Nanobody design against the quinol monooxygenase YgiN

The nanobody (VHH) covered a surface of Frondihabitans YgiN made of helical segments, the loops beside them and part of a strand. This surface mixed arginines and neutral polar groups with nonpolar side chains.

Target sequence: MTMTVLLEMTLNTDVAGATEVIREVLTQTRDREGNTGIDILIDDDDPSKIVIVESWATVEARTAYAEWRQTPEGANRLGSIMAAPPVFRTFTEGIEL

Starting nanobody: QVQLVESGGGLVQAGGSLRLSCAASGSISSPNEVGWYRQAPGKERELVAAITSGGSTLYADSVKGRFTISRDNAKNTVYLQMNSLKPEDTAVYYCNFDEFLYDDGRERFYFYWGKGTPVTVSS

The two are predicted to dock like this:
Amino acid sequence: MTMTVLLEMTLNTDVAGATEVIREVLTQTRDREGNTGIDILIDDDDPSKIVIVESWATVEARTAYAEWRQTPEGANRLGSIMAAPPVFRTFTEGIEL
Amino acid sequence: QVQLVESGGGLVQAGGSLRLSCAASGSISSPNEVGWYRQAPGKERELVAAITSGGSTLYADSVKGRFTISRDNAKNTVYLQMNSLKPEDTAVYYCNFDEFLYDDGRERFYFYWGKGTPVTVSS
Repeated sequence: MTMTVLLEMTLNTDVAGATEVIREVLTQTRDREGNTGIDILIDDDDPSKIVIVESWATVEARTAYAEWRQTPEGANRLGSIMAAPPVFRTFTEGIEL
Repeated sequence: QVQLVESGGGLVQAGGSLRLSCAASGSISSPNEVGWYRQAPGKERELVAAITSGGSTLYADSVKGRFTISRDNAKNTVYLQMNSLKPEDTAVYYCNFDEFLYDDGRERFYFYWGKGTPVTVSS
């Protein structure tokens, strides 16, 4: 079962280097087994609002990725560039065209 | 819940040294990255040094060879040894702990900032 995840974040505009942190972290995500795509989208009206769209081949692959992020090897600095806790939304069903 | 307390800042002459400490109250689960950031008046807050739970370190180019970050996981404390200080190092220094948890199918991010400790390096 494929899975799509939306990660909605608000950047802390006081912290320099947010784009570099996002690029580093999401490159790691893109390289994980079972990831099939990453889009990093900037809101047209508020450049501090970022939506990351993650595409995954299976729910199991996304679960393994999330567990990896809890390990020392999976640690990252996304928390340092966010103004508030992010919002995750997950989708395993859709409407075909 | 988790509170961060920085200490060790102050006024120092150029060429001098300071050691900053940041202690976290409460329990922090792994994994997390811990860092020191600084903000001079009129500038954005910038990374100075970071250390992972595994011990890997990252330094801003402007401080390499002069500053050393270390952590004591048992005490939830991070240190920044600042040697050969320059007037350009004058800033408020903030510590940051972040924590990522994956539990019961849910991701949760927690991030904590200290209130900052001012450092002034006079020429």

At the start, the binder's CDR3 supplied much of the interface: F100 and Y102 lay along the helix around target A66 and Q70, E107 paired with target R62, and F109 and F111 rested near target M82. Binder E33 in CDR1 met target R77, and framework residues reached target D14 to A16, R77 and S80. All structures were modeled, so every effect on binding is a prediction and not a measurement. Each round edited the parent sequence, meaning the best design up to that point. Below, target residues are marked as such, and all others belong to the binder.

Round 1. P31A+E107Y ranked far lower than the starting sequence. P31 had only grazed target Q70, while E107 had formed a salt bridge with target R62 and leaned on target F88. The variant could not be placed reliably, leaving its contacts unknown. Losing the charge pair was a plausible cost, but the effects of the two edits could not be separated.

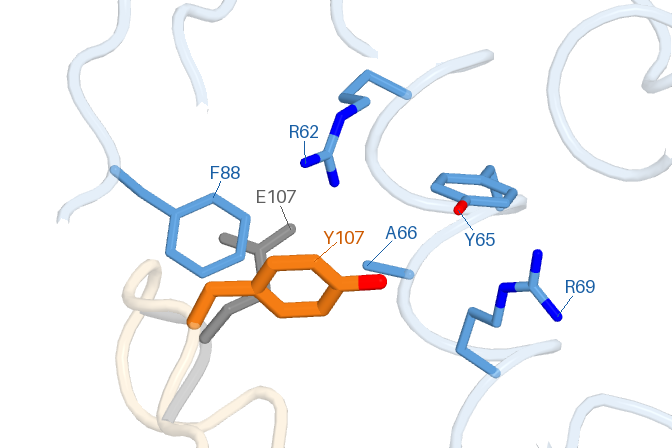
E107Y is shown near target R62 and F88, with the old side chain gray, the new one orange and target residues blue. In every panel, a dashed line is a polar contact in that particular model; the text follows the consensus of the predictions, so the two can differ.

Round 2. S53F left predicted affinity about the same. In CDR2, serine had scarcely reached target P72, whereas phenylalanine lay against it. S30 gained a hydrogen bond to target Q70, but Y102 lost its packing against target E67 and Q70. Gains and losses may have canceled, and the edit was not kept.

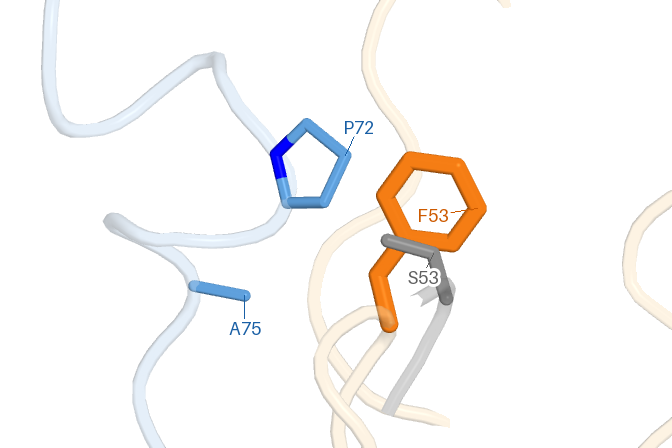
S53F is shown beside target P72 and A75.

Round 3. P31N was computed to be unfavorable. Proline's faint contact with target Q70 did not explain this, and the asparagine variant had no dependable placement. Since both variants lacking P31 fared poorly, its rigid ring may have helped shape CDR1.

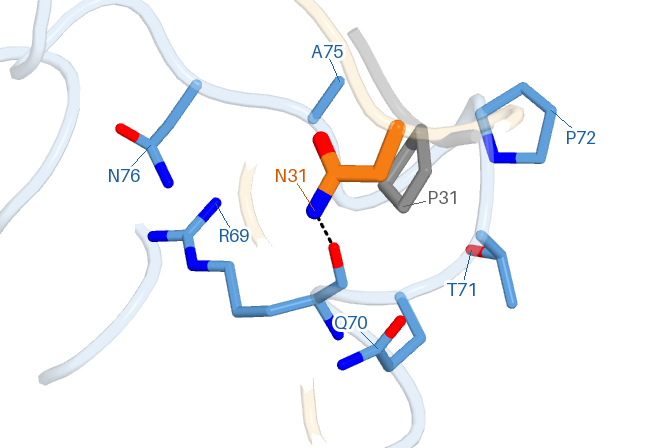
P31N appears with target Q70, T71 and P72.

Round 4. With E33L, predicted affinity was higher. Glutamate had rested against target R77 without forming a salt bridge; leucine kept that contact and also reached target N76. An arginine offers a hydrocarbon stem as well as a charged tip, and leucine probably suited the stem while avoiding the cost of partly burying a carboxylate. The edit entered the parent sequence.

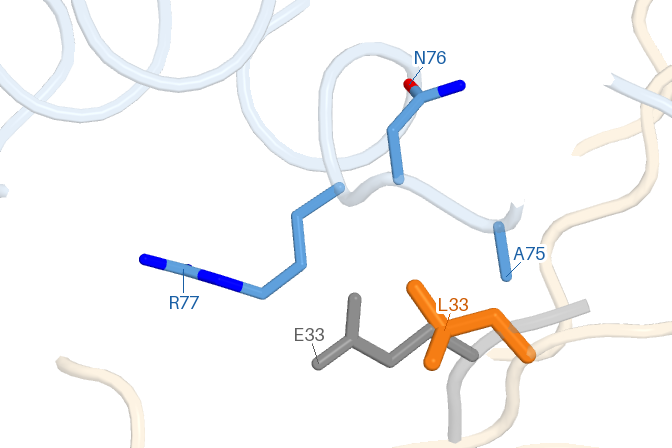
E33L is drawn with target A75, N76 and R77.

Round 5. F109W ranked higher and was carried forward. Phenylalanine had sat against target M82, P86 and F88, and tryptophan retained these while extending to target L78. The larger ring system seemed to cover this hydrophobic patch more fully, although nearby F111 lost contact with target A84.

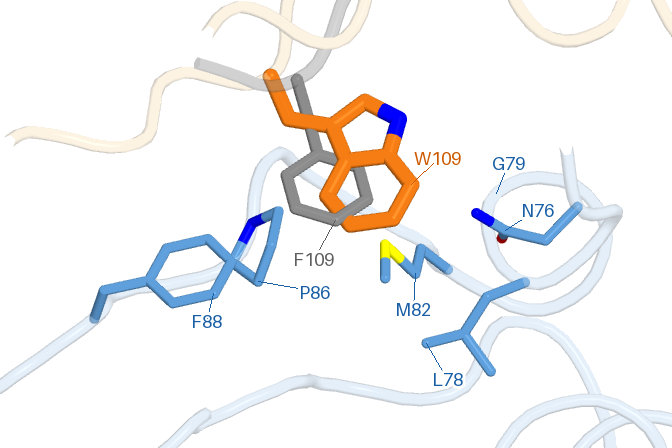
F109W is shown among target L78, M82, P86 and F88.

Round 6. S30V was computed to be roughly neutral. The CDR1 serine had donated a hydrogen bond to the backbone of target Q70, while valine made no persistent contact. The bond apparently contributed little, perhaps because water could replace it. The parent sequence kept serine.

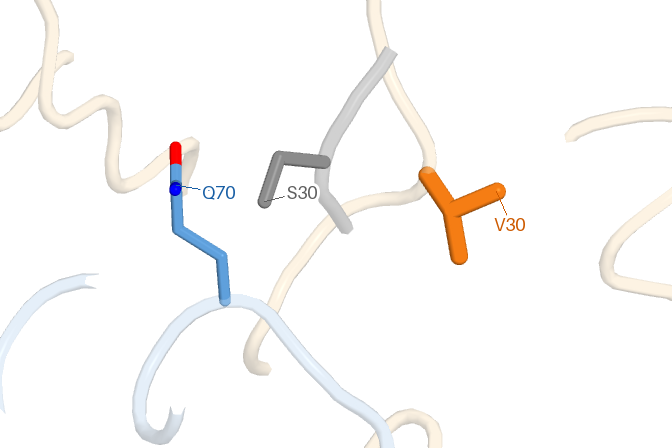
S30V appears beside target Q70.

Round 7. Predicted affinity was far lower with E107W. Glutamate's salt bridge to target R62 and its contact with target F88 gave way to a complex that could not be modeled with confidence. As in round 1, an aromatic ring had replaced the acid, this time with no accompanying edit. Lost charge, added bulk or both probably accounted for the drop.

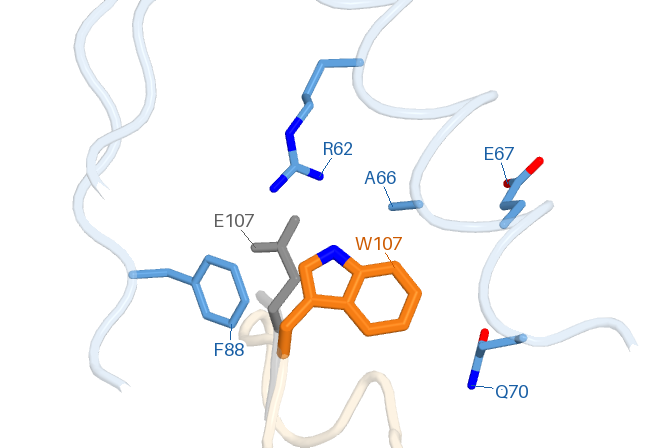
E107W is drawn with target R62, A66 and F88.

Round 8. N32R ranked lower than the parent sequence. Asparagine had hydrogen-bonded to the backbone of target N76. Arginine instead bonded to the backbone of target R69 and lay against target Q70, while T52 lost contact with target N76. The longer side chain found a new partner, but this apparently did not replace the short link between CDR1 and the target loop.

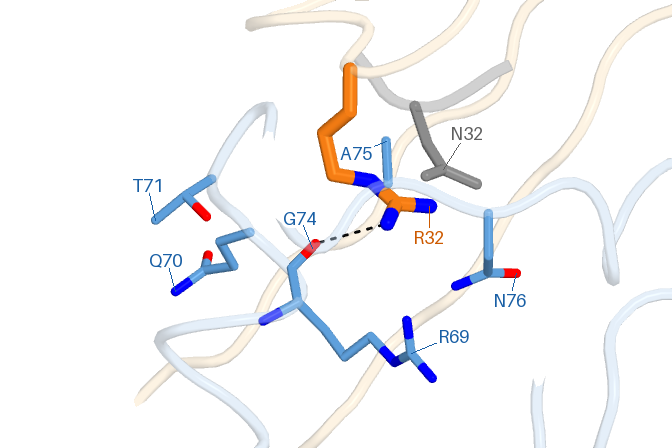
N32R is shown with target R69, Q70 and N76.

Round 9. The edit L33D was computed to be unfavorable. Leucine in the parent sequence contacted target R77, G79 and S80, whereas aspartate only skimmed target N76, R77 and S80. Like the original glutamate, it formed no salt bridge, which suggested that nonpolar packing was more useful here than a negative charge.

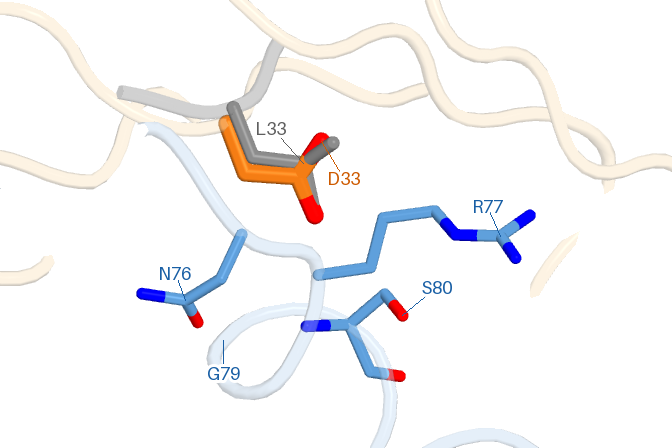
L33D appears with target N76, R77, G79 and S80.

Round 10. L33E+T52L lowered predicted affinity. Restoring glutamate kept the contact with target R77 but gave up target G79 and S80. In CDR2, leucine touched target A75 and N76 just as threonine had, and elsewhere Y102 lost its hydrogen bond to target T63. Round 4 made position 33 the likelier cause, although T52L was not tested alone.

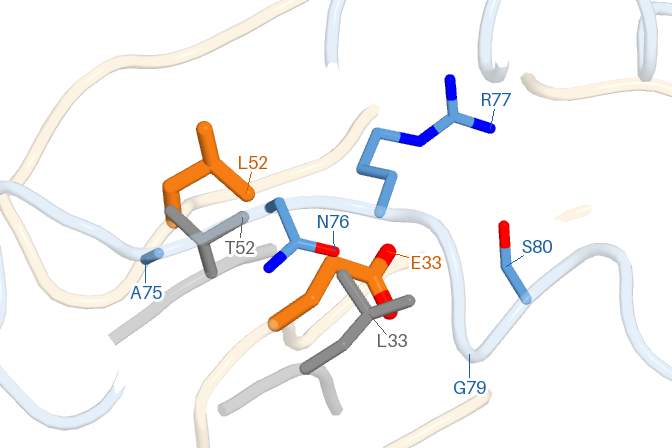
L33E+T52L is shown with target A75, N76, R77, G79 and S80.

Round 11. G54W ranked far lower. Both glycine and tryptophan made only glancing contact with target P72 and A75; N32 gained contact with target A75, and T52 lost target N76. These small changes did not explain so large a drop. Glycine allows backbone angles that other residues resist, and the CDR2 turn may have depended on that freedom.

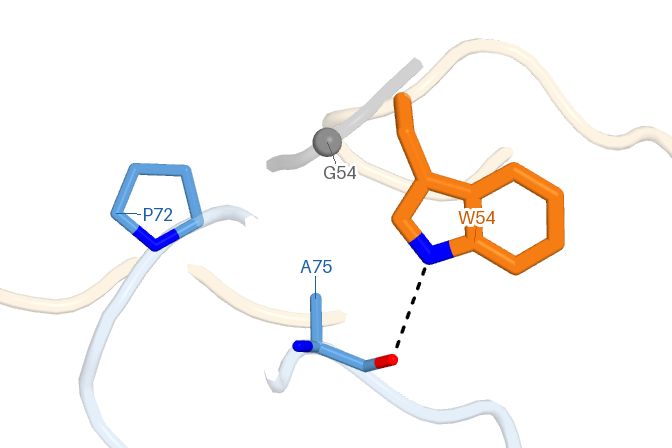
G54W is drawn near target P72 and A75.

Round 12. N32L was computed to be strongly unfavorable. Leucine is close to asparagine in size, but its side chain cannot form hydrogen bonds, and it rested on target Q70 in place of bonding to the backbone of target N76. Together with N32R, this pointed to a need for that particular polar contact.

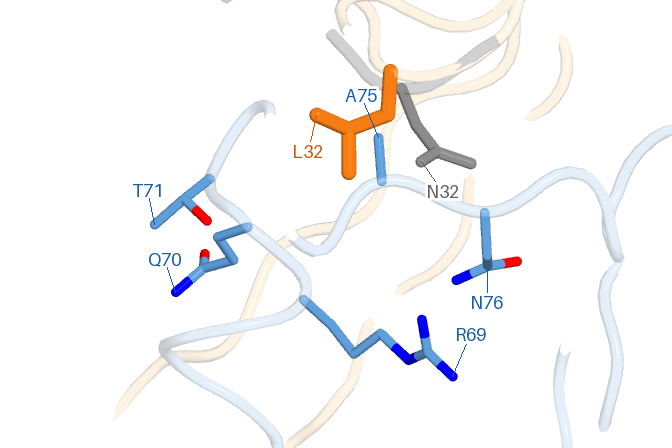
N32L appears with target Q70, T71 and N76.

Round 13. E107D raised predicted affinity and joined E33L and F109W in the parent sequence. Aspartate preserved both the salt bridge to target R62 and the contact with target F88. Elsewhere, F100 gained packing against target A66, and Y102 lost packing against target Q70. The contacts did not clearly explain the gain, though a shorter acid may hold the same charge pair with less loss of flexibility.

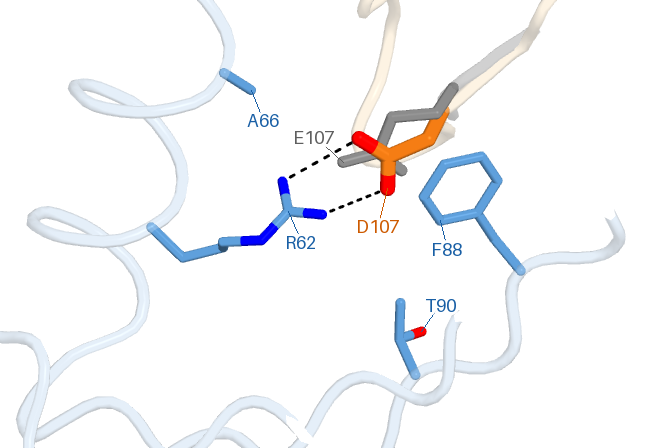
E107D is shown with target R62, A66, F88 and T90.

Round 14. N32L, repeated on the updated parent sequence, ranked far lower. The hydrogen bond to the backbone of target N76 was again lost, and leucine lay against target Q70 and T71. S30 also lost its bond to target Q70, and L33 its contact with target S80. New framework contacts from Y37 and E44 evidently did not compensate.

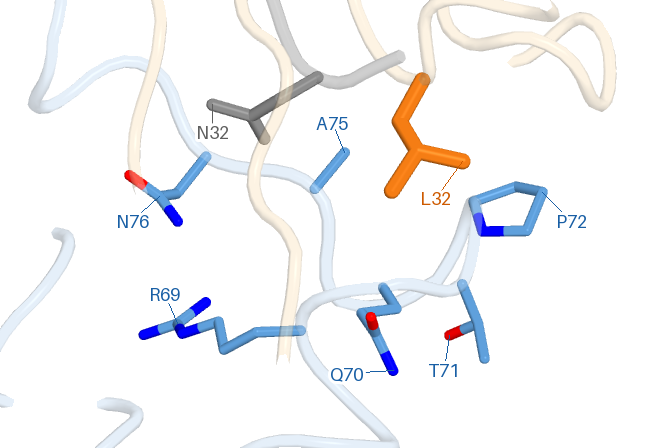
N32L is drawn among target Q70, T71, P72 and N76.

Round 15. For T52N+F100Q, predicted affinity was lower. Asparagine at 52 kept contact with target A75 but not target N76. Glutamine at 100 hydrogen-bonded to target N76, giving up the ring's packing along target A66, R69 and Q70. Reduced packing at either position could have been responsible.

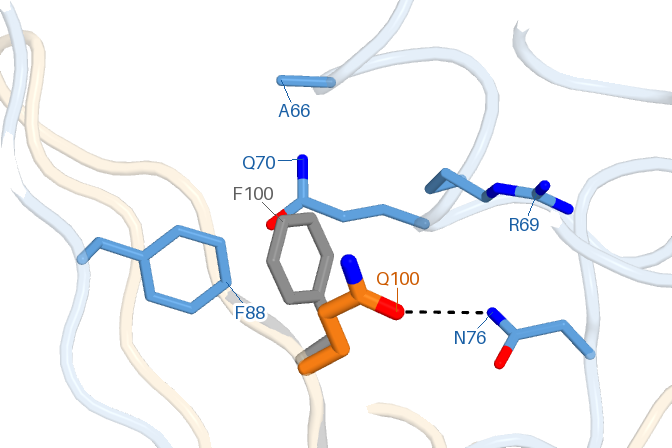
F100Q appears with target A66, R69, Q70 and N76.

Round 16. S30T ranked about level with the parent sequence and was not adopted. Threonine touched target Q70 without making serine's hydrogen bond to its backbone. As with valine, losing this bond had little effect, in contrast to the edits at nearby N32.

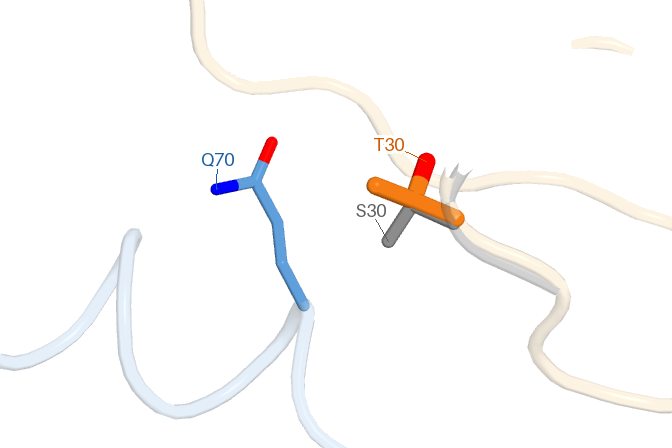
S30T is shown next to target Q70.

Round 17. L101T+W109M was computed to be highly unfavorable. Position 101 hardly met target Q70 with either side chain. Methionine still reached target L78, M82, P86 and F88, but it lost tryptophan's contact with target N76, and the binder shifted on the target. A flexible chain may have supported the interface less well than a broad ring, although L101T could also have disturbed CDR3.

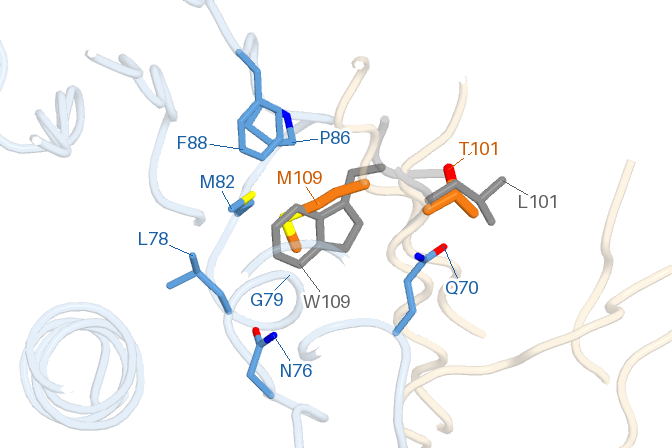
L101T+W109M is drawn with target Q70, N76, L78, M82, P86 and F88.

Round 18. T52W gave far lower predicted affinity. Threonine had fitted against target A75 and N76, while tryptophan retained only target A75. The binder moved, gaining framework contacts but losing the hydrogen bonds from S30 and N32 and the contact between L33 and target S80. The ring was probably too bulky for this spot and displaced CDR1 from its partners.

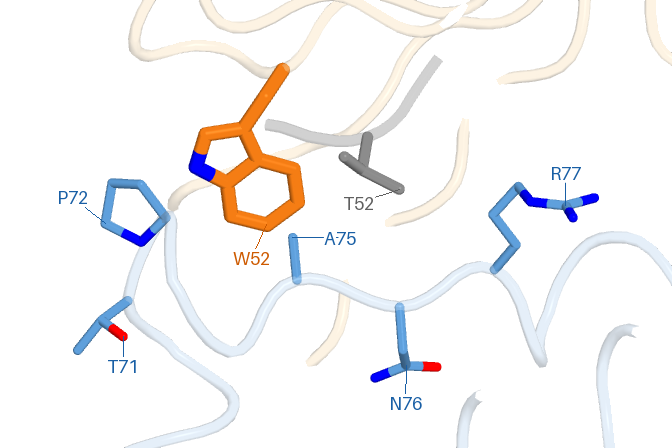
T52W appears near target A75, N76 and R77.

Round 19. L58E+F100Y was computed to be favorable, and both edits were kept. In CDR2, glutamate maintained leucine's packing against target R77 and added a salt bridge to it. Tyrosine covered target A66, R69 and Q70 as phenylalanine had. The new charge pair was the most visible change, but neither edit was tested alone, so the gain could be assigned only to the two together.

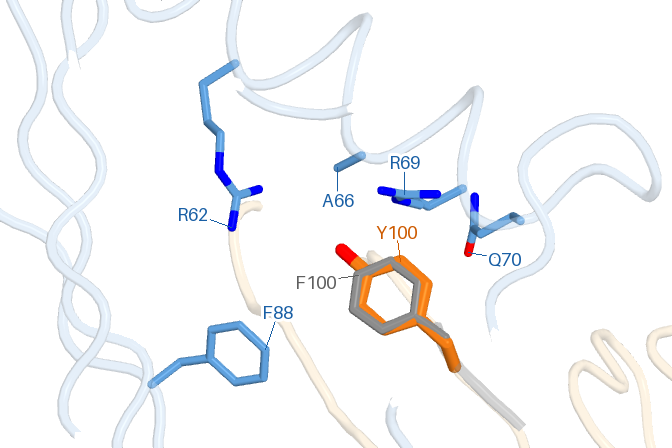
F100Y is shown with target A66, R69 and Q70.

The best design overall carried E33L+L58E+F100Y+E107D+F109W. It ranked far higher than the starting sequence, and its interface was predicted with confidence.

Final nanobody: QVQLVESGGGLVQAGGSLRLSCAASGSISSPNLVGWYRQAPGKERELVAAITSGGSTEYADSVKGRFTISRDNAKNTVYLQMNSLKPEDTAVYYCNFDEYLYDDGRDRWYFYWGKGTPVTVSS

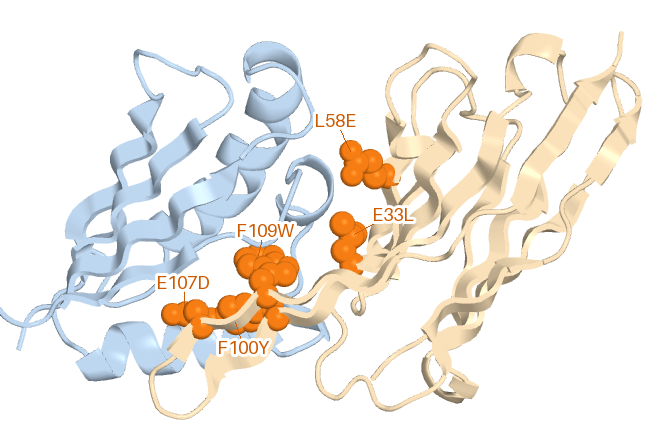
The whole final complex is shown with the target pale blue, the binder pale orange and the side chains that differ from the start as orange spheres.

Against this target, the predictions favored a CDR3 that combined aromatic packing with a well-placed acid. Tryptophan was preferred at 109, over the hydrophobic patch of target L78, M82, P86 and F88. Position 107 called for an acid facing target R62, with aspartate ahead of glutamate. Y100 and Y102 lined the helix from target T63 to Q70, and F111 covered target G79, M82 and P85, although 100 was only edited in combination and the other two were never varied.

Along target A75 to S80, the predictions favored asparagine at 32 for its hydrogen bond to the backbone of target N76, leucine at 33 for nonpolar packing, and the compact threonine at 52. Placement of charge around target R77 appeared to matter: glutamate at 58 formed a salt bridge in the best design, whereas acids at 33 formed none and ranked below leucine. Positions 30 and 53 tolerated the edits tried without benefiting from them. The predictions argued against aromatic residues at 107, tryptophan at 52 or 54, replacing P31, and trading the hydrogen bond of N32 for contacts elsewhere.